The starting design was a nanobody of 117 residues directed against a protein from Sphingomonadales annotated as Integron. It lay across strands of the target, engaging them with its three binding loops and part of its framework. Every structure and every effect on binding described here came from computation, and none was measured.

Target sequence: MTRSALLAFAALTLALPVRAEAPAARPVLVGGYSELDACPSMGAIIPLRKGGDGYVAVRAAPNRKARELDRLTSGRELLLCQESEDGAWVGVIYPEPFGGVGPGDCGVSQSSNGPPRPYDGVCLSGWVARRYVVVTAG

Starting nanobody: QLQLVESGGGLVQAGGSLRLSCTASGSAYQVGWFRQGPGKEREFVAVILVDTGSTYYVDSVKGRFTISRDNAKNTLYLQMNSLKSEDTAVYYCAAFSDGREFAPQYWGKGTRVTVSS

Predicted complex (target, then binder):
């Protein structure tokens, strides 16, 4: 019987508090679709249930813990540009409500050459849970 | 490959009703109805998300048309009430399969609806 068992307990007492950091931001990529627009489809936020919050979060990354960038209500129209790898999130582009531009002015309704690129235009971008999005044009 | 077969089109008087059906041979992320009127481009009518049953309609049909799905029969329905002459079109069933593509990948051959005044 040795005193060595007491040293293992001291190592556990030095554990730092666990902090969950928000996932790193993941820019929405546009383009890379052969023969299609840089964002190939349009969609909309589905009608939201009255008993809920009345909005869908736009997030900085395709993750429910990612920083909330914006809140969208029922019927908000979106350009659909990218799916997350697991298919649970949609990378979207949409104009500001008060910015004086429509969806066609976001610079992604034209064919693009080359590989997918981070969106850097005048519209807003982020990730929305796929279950809240329907495709309305393509 | 997914196959879509529409039925239920016909001639109906304005104010009348029709029910369209679409039988699918497989599963999809989203299924719905598009239509093409005489001399017009094909337009969105209604869709349903297969996983959640959530629906979305073009404004011109809200309150008159109801999309629904029978999961057991893999059949999509469009109940069309209070029909107007501007609803005259070929109605297409469309499916959006899972994956990175946001356009309908599969189309039925269409069923004609004629609304007479």
């Amino acid at each position: 019987m040795t005193r060595s068992a007491l040293l293992a307990f001291a190592a556990l007492t030095l554990a730092l508090p666990v902090r969950a950091e928000a996932p790193a931001a993941r820019p929405v990529l546009v383009g890379g679709y052969s023969e299609l627009d840089a964002c190939p489809s349009m969609g909309a936020i589905i009608p939201l249930r009255k008993g809920g919050d009345g909005y869908v979060a736009v997030r900085a990354a395709p993750n429910r813990k990612a920083r909330e960038l914006d809140r969208l209500t029922s019927g908000r129209e979106l350009l659909l540009c990218q799916e997350s790898e697991d298919g649970a999130w949609v990378g979207v582009i949409y104009p500001e409500p008060f910015g004086g531009v429509g969806p066609g002015d976001c610079g992604v309704s034209q064919s693009s050459n080359g590989p997918p690129r981070p969106y850097d235009g005048v519209c807003l971008s982020g990730w929305v849970a796929r279950r809240y999005v329907v495709v309305t044009a393509g | 490959q997914l196959q879509l077969v529409e039925s239920g089109g016909g001639l109906v008087q304005a104010g009348g009703s029709l029910r369209l059906s679409c039988t699918a041979s497989g599963s999809a992320y989203q299924v719905g109805w598009f239509r093409q009127g005489p001399g017009k481009e094909r337009e969105f009518v209604a869709v349903i998300l297969v996983d959640t049953g959530s629906t979305y309609y073009v404004d011109s049909v809200k309150g008159r048309f109801t999309i629904s799905r029978d999961n057991a029969k893999n059949t999509l329905y469009l109940q069309m009430n209070s029909l107007k002459s501007e609803d005259t079109a070929v109605y297409y069933c469309a499916a959006f399969s899972d994956g990175r593509e946001f356009a309908p990948q599969y189309w039925g051959k269409g069923t004609r609806v004629t609304v007479s005044s």

Residues are numbered sequentially along each chain, without an antibody numbering scheme. Binder Q30, V47, L49 and Y56 gathered around target V134, while binder Q30 and F96 met target V135, and binder F44 and Y56 met target T136. Binder Y29 rested against target R130. In the third loop, binder F102 reached a patch formed by target S41, L80, Q82, E83 and V90.

## Candidate 1: S54L

S54L was predicted to weaken binding relative to the starting design. The small binder serine had rested against target I46, and with leucine the complex could no longer be modelled reliably. Although leucine might seem a natural partner for isoleucine, the site may lack room for it. The starting design remained the current lead.

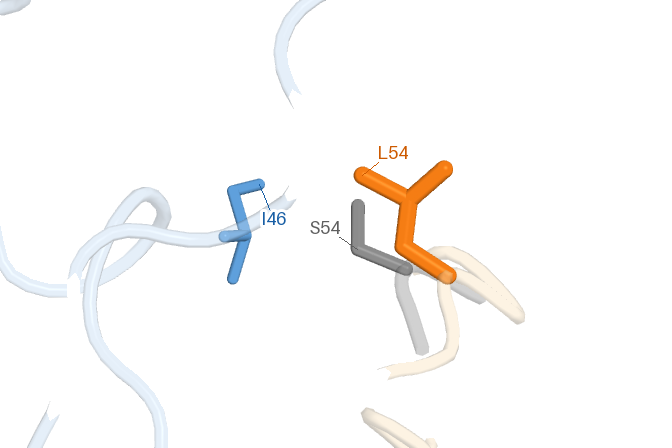
S54L beside target I46, with the old side chain in gray, the new one in orange and the target in blue. These views use one predicted model apiece and draw its polar contacts as dashes; a bond that most other predictions lack is treated as absent in the text.

## Candidate 2: L49A+S54R

The calculation disfavored L49A+S54R. Binder L49 had touched target V134, and binder S54 target I46, but the variant found no dependable placement. Alanine may have stripped hydrophobic cover from the valine, and arginine may have been too bulky, as suspected for leucine. Their effects could not be separated, and neither change was kept.

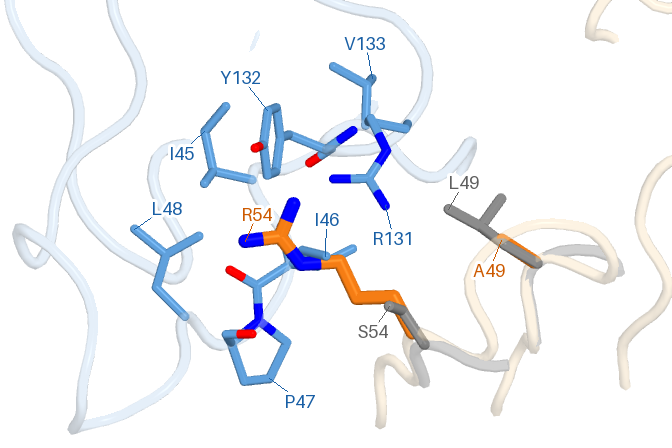
L49A+S54R laid onto the earlier design's pose, near target I46, P47, R131 and V133.

## Candidate 3: F102L+A103T

F102L+A103T was predicted to strengthen binding greatly and became the current lead. Binder L102 preserved the phenylalanine's contacts with target L80, Q82 and E83, gave up target V90, and reached target P40 and C81. Its backbone kept the hydrogen bond to target S41 and added one to target E83. Binder T103, like the alanine before it, only grazed the target, while binder F34 newly met target T136, A137 and G138.

A smaller hydrophobic side chain may have let the loop settle closer, although the gain could be assigned only to the pair.

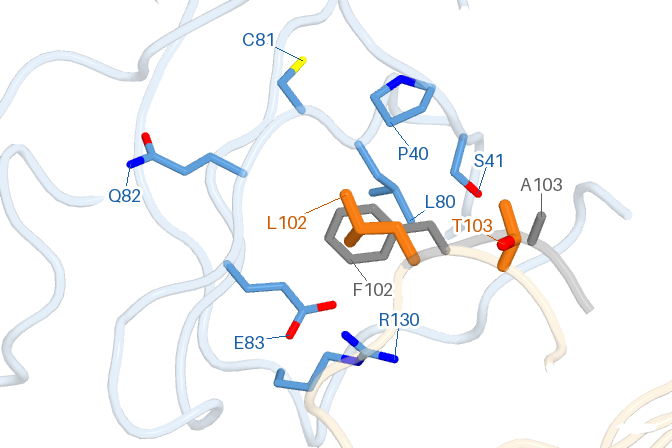
F102L+A103T among target P40, S41, L80, C81, Q82 and E83.

## Candidate 4: L49I+R100N

With L49I+R100N, the modelled interface deteriorated sharply, and the pair was discarded. In the current lead, binder L49 touched target V134, while binder R100 lay against target D86 and hydrogen-bonded to the backbone of target E85. No trustworthy arrangement emerged for the variant. Asparagine lacks the reach and positive charge that probably suited this acidic loop, though the different branching of isoleucine could also have contributed.

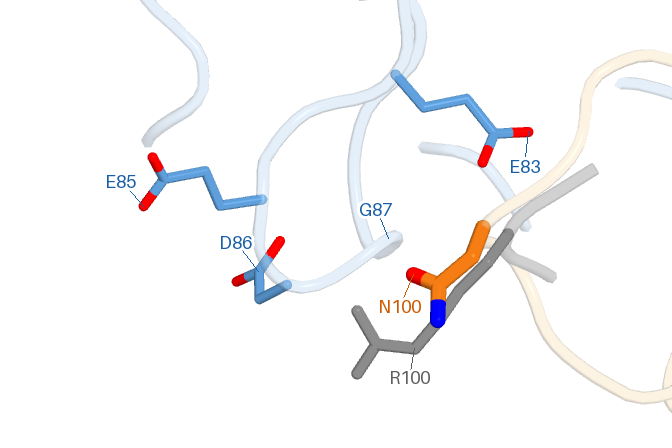
R100N near target E83, E85, D86 and G87.

## Candidate 5: Q30E+G99E

Q30E+G99E was predicted to destabilize the complex severely and was not retained. Binder Q30 had contacted target V134 and V135 and hydrogen-bonded to the latter's backbone, while the backbone of binder G99 bonded to target R130. The variant's position was uncertain. Adding negative charges near the target's valines and acidic loop was plausibly costly, despite the nearby arginine.

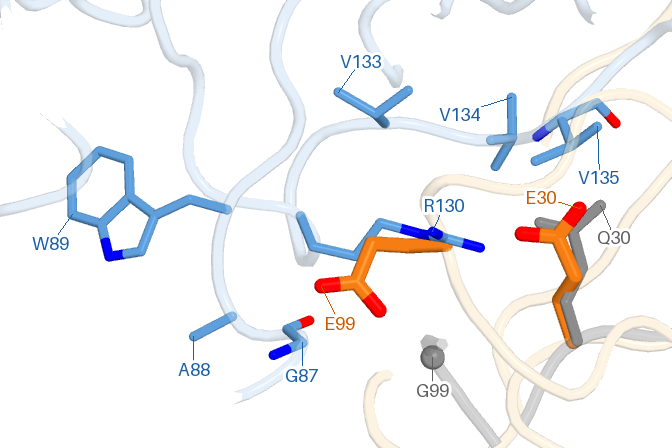
Q30E+G99E laid onto the earlier design's pose, with target G87, R130, V134 and V135.

## Candidate 6: G99P

The G99P variant was predicted to bind much more weakly, so glycine stayed. Binder P99 only brushed target G87 and R130, without the glycine's backbone hydrogen bond to the latter. Binder Y29 also lost its packing against target R130, and binder F34 withdrew from target A137 and G138. Proline has no amide hydrogen and restricts the backbone, either of which could have unsettled the loop.

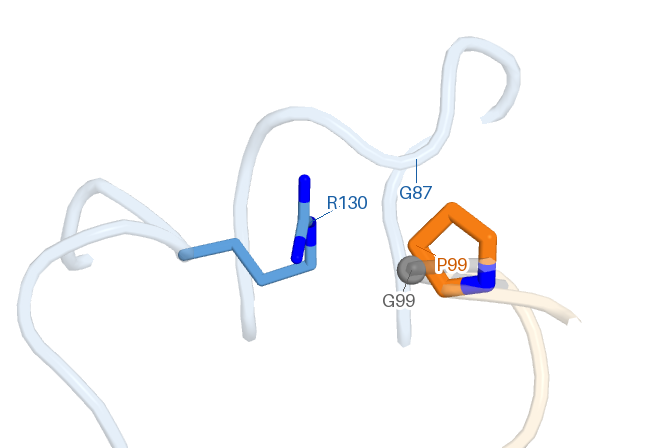
G99P beside target G87 and R130.

## Candidate 7: E101Y

E101Y was favored by the calculation and joined the current lead. The backbone at binder position 101 kept its hydrogen bond to target R130 and lost the one to target E83, so the contacts did not explain the gain. Removing a negative charge near the target's acidic stretch may have relieved repulsion.

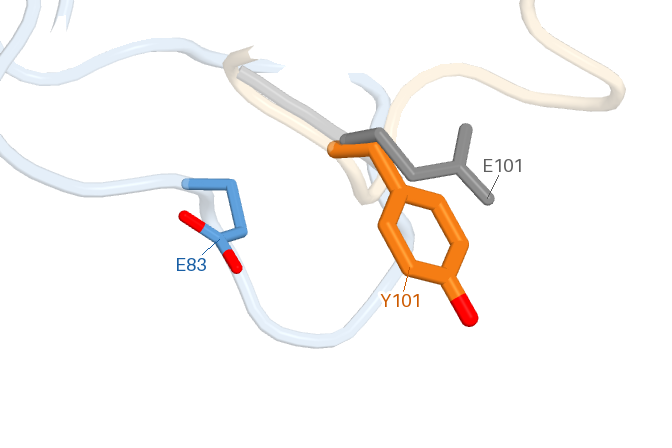
E101Y beside target E83.

## Candidate 8: P104Y

P104Y was predicted to weaken binding and was set aside. Binder P104 had touched target G138, whereas tyrosine lay against target V135 and hydrogen-bonded to its backbone. Binder L49, Y56 and T103 gained contacts with target I46, G75 and G138, respectively. However, binder Y29 no longer leaned on target R130, nor binder F34 on target A137 and G138. Accommodating the large ring apparently cost more than the new contacts returned.

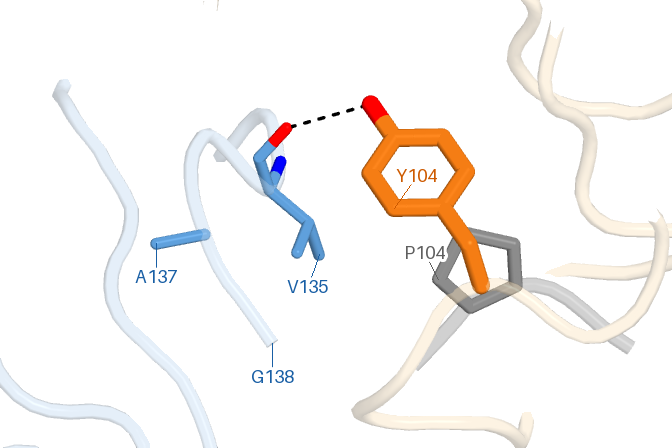
P104Y near target V135, A137 and G138.

## Candidate 9: Y56V+G99E

The calculation strongly disfavored Y56V+G99E, leaving the current lead in place. Binder Y56 had spanned target A44, V134 and T136, and the backbone of binder G99 had bonded to target R130. The variant could not be positioned with confidence. Valine is probably too short to cover the same surface, but G99E had already appeared in another strongly disfavored pair, so either change could have been responsible.

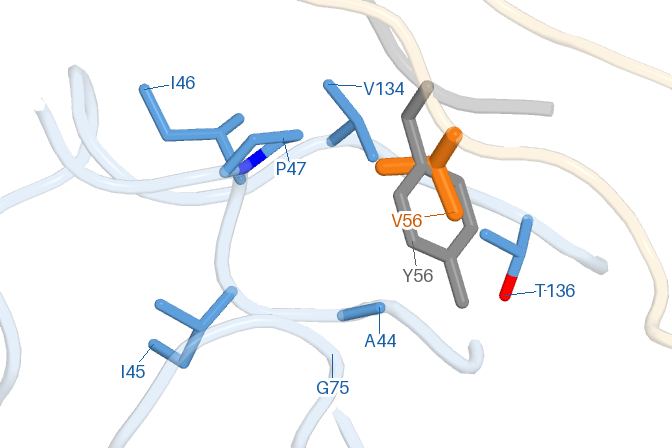
Y56V among target A44, I46, G75, V134 and T136.

## Candidate 10: R100K

R100K left predicted binding essentially unchanged. Binder R100 had hydrogen-bonded to the backbone of target E85, whereas lysine rested against target D86. A long, positive side chain may therefore have mattered more beside this acidic loop than any particular contact. Arginine was retained.

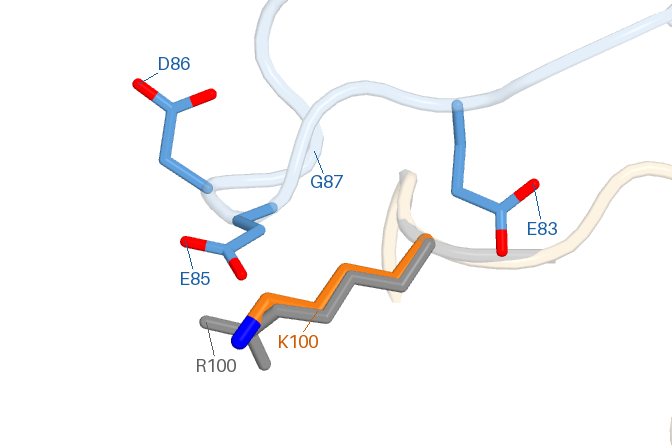
R100K beside target E83, E85, D86 and G87.

## Candidate 11: Q30E

On its own, Q30E was predicted to weaken binding drastically. Binder Q30 had covered target V134 and V135, and with glutamate no reliable binding mode was found. The two side chains are similar in shape, but a carboxylate cannot donate a hydrogen bond, as the amide probably did to the backbone of target V135, and is costly to bury against valines. This change could have sufficed to explain candidate 5, and glutamine was kept.

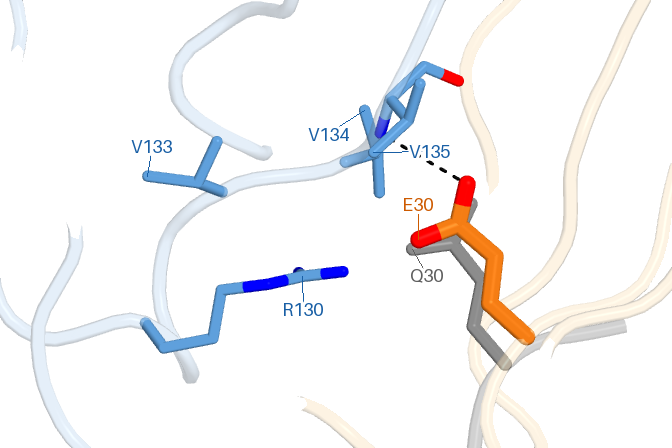
Q30E near target R130, V133, V134 and V135.

## Candidate 12: T52W+R100Y

T52W+R100Y made the modelled interface deteriorate badly and was dropped. Binder T52 had made no lasting contact, while binder R100 had bonded to the backbone of target E85. The variant's placement remained unresolved. As in candidate 4, a large penalty accompanied the loss of positive charge at binder position 100, but the bulky tryptophan offered a competing explanation.

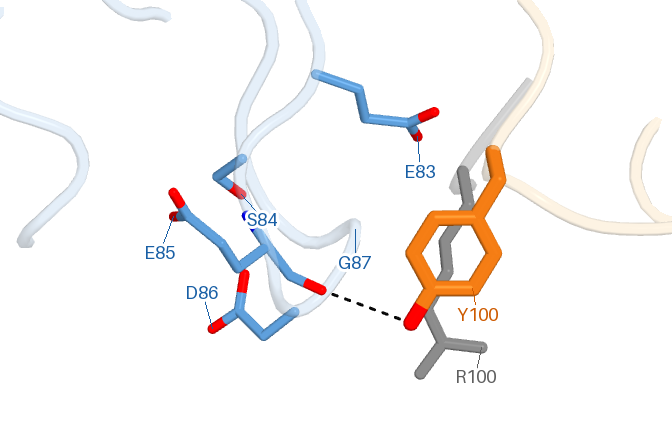
R100Y beside target E83, S84, E85, D86 and G87.

## Candidate 13: V31M+P104L

V31M+P104L was predicted to stabilize the complex, and both changes were carried forward. Neither new residue touched the target steadily in this model, and the proline's contact with target G138 disappeared. Elsewhere, binder D98 formed a salt bridge with target R130, binder Y29 hydrogen-bonded to the backbone of target V133, and binder Y56 reached target P47. Binder F34 left target A137 and G138, and binder G99 lost its bond to target R130.

The benefit thus seemed indirect, perhaps arising from altered loop positions, and could not be traced to either change alone.

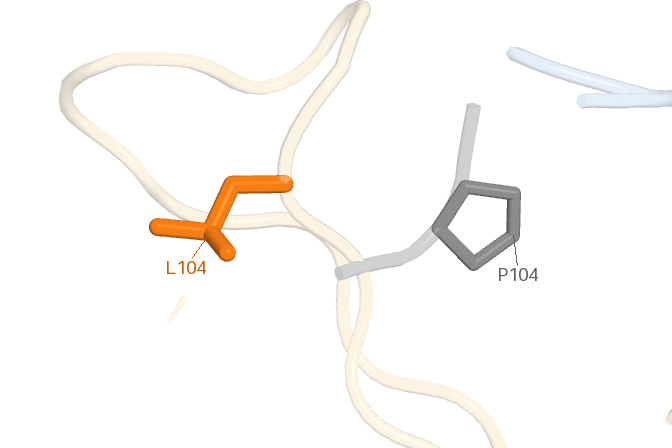
P104L with the old binder laid onto the new pose and no target residue close enough to be drawn.

## Candidate 14: L104Y

With L104Y, the nanobody was predicted to bind more weakly, so leucine remained. Tyrosine again met target V135 and bonded to its backbone. The backbones of binder G99 and Y101 gained bonds to target R130, and binder L102 regained target P40. Against this, binder Q30 lost its packing with target V135, binder Y29 its bond to target V133, and binder Y56 its contact with target P47. As in candidate 8, the ring may have won its own contacts by displacing more useful ones.

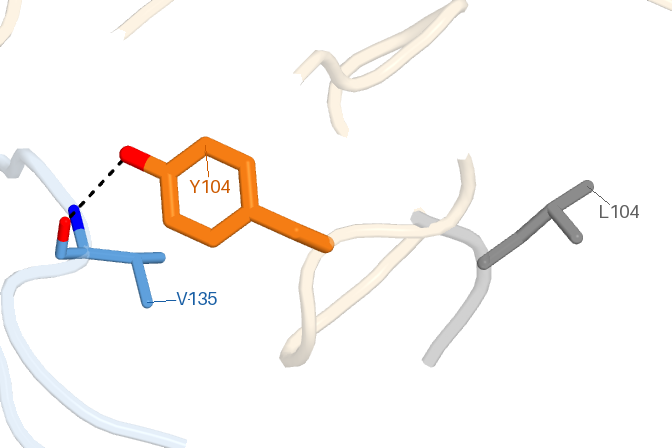
L104Y beside target V135, with the old binder laid onto the new pose.

## Candidate 15: L102F+T103R

L102F+T103R was heavily disfavored by the calculation and was not adopted. Phenylalanine at binder position 102 still reached target L80, C81 and Q82, but lost both the packing and the backbone bond that leucine had made with target E83. Binder Y101 also lost its backbone bond to that glutamate. Binder R103 kept the threonine's contacts with target Y33 and L36, but not with target P40. The result mirrored candidate 3 and suggested that close seating against target E83 mattered, though again neither change was isolated.

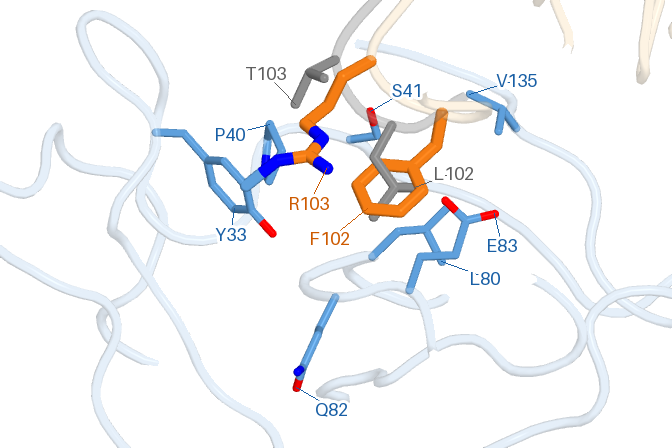
L102F+T103R among target Y33, P40, S41, L80, Q82 and E83.

## Candidate 16: G99P

Introduced into the updated lead, G99P was predicted to destabilize the complex, though less severely than before. Binder G99 now only skimmed target E83 and had no bond to target R130 to lose, which may explain the smaller penalty. Proline contacted target G87 and R130, and binder R100 gained target D86 and G87. However, binder Y29 lost its hydrogen bonds to the backbones of target R130 and V133, and binder Y56 left target P47. Glycine was again retained.

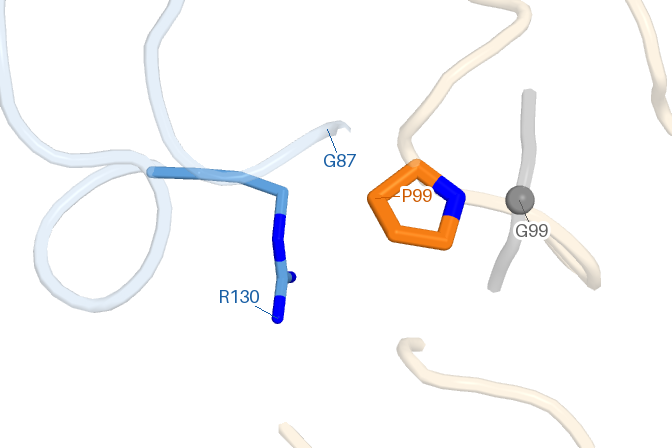
G99P near target G87 and R130, with the old binder laid onto the new pose.

## Candidate 17: F96I

F96I improved the modelled interface and entered the current lead. Binder I96 touched target V135, just as phenylalanine had. The backbones of binder G99 and Y101 regained hydrogen bonds to target R130, and binder R100 met target G87. In exchange, binder D98 lost its salt bridge, and binder Y29 its bonds to target R130 and V133. The more compact side chain may have preserved hydrophobic contact while letting the third loop sit more favorably.

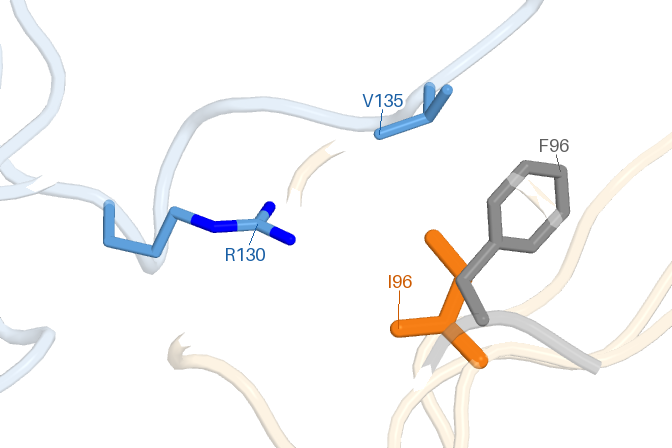
F96I near target R130 and V135.

## The resulting design

Candidate 17 ranked highest overall. It carried V31M+F96I+E101Y+F102L+A103T+P104L and was predicted to bind far more tightly than the starting design, with a confidently modelled interface. In this complex, binder T103 touched target P40 and G138, while binder L104 now lay against target V135 and A137 and shared a backbone-to-backbone hydrogen bond with target G138.

Final nanobody: QLQLVESGGGLVQAGGSLRLSCTASGSAYQMGWFRQGPGKEREFVAVILVDTGSTYYVDSVKGRFTISRDNAKNTLYLQMNSLKSEDTAVYYCAAISDGRYLTLQYWGKGTRVTVSS

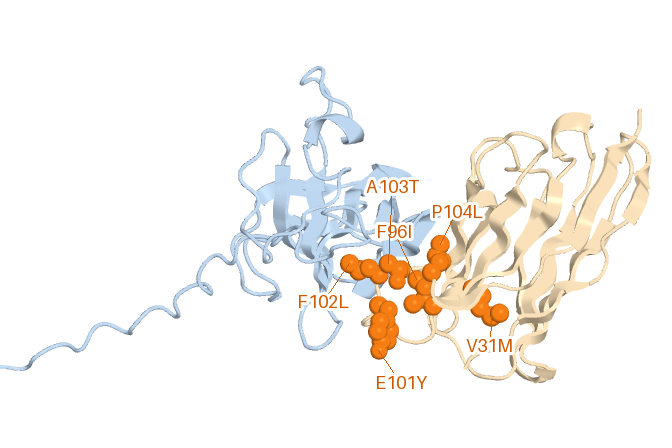
The whole final complex, with the target in pale blue, the binder in pale orange and the side chains that differ from the start as orange spheres.

## What the predictions favored

The predictions favored uncharged, largely hydrophobic cover over target V134, V135 and T136. Binder F34, F44, V47, L49, Y56 and I96 supplied it, with isoleucine preferred to phenylalanine at 96, while the neutral amide of binder Q30 bonded to the strand's backbone.

In the binder's third loop, they favored backbone hydrogen bonds to target S41 and R130, a flexible glycine at 99, and tyrosine over glutamate at 101. Arginine or lysine at 100 suited the target's acidic loop about equally. Leucine at binder position 102 with threonine at 103, and methionine at 31 with leucine at 104, were supported as pairs.

The clearest things to avoid in the binder were glutamate at 30, leucine at 54, proline at 99 and tyrosine at 104. Shortening 49 or 56, placing glutamate at 99 and removing the charge at 100 were disfavored only alongside other changes. Overall, the predictions appeared to reward side chains that let the whole interface settle, and an added local contact was no guarantee of that.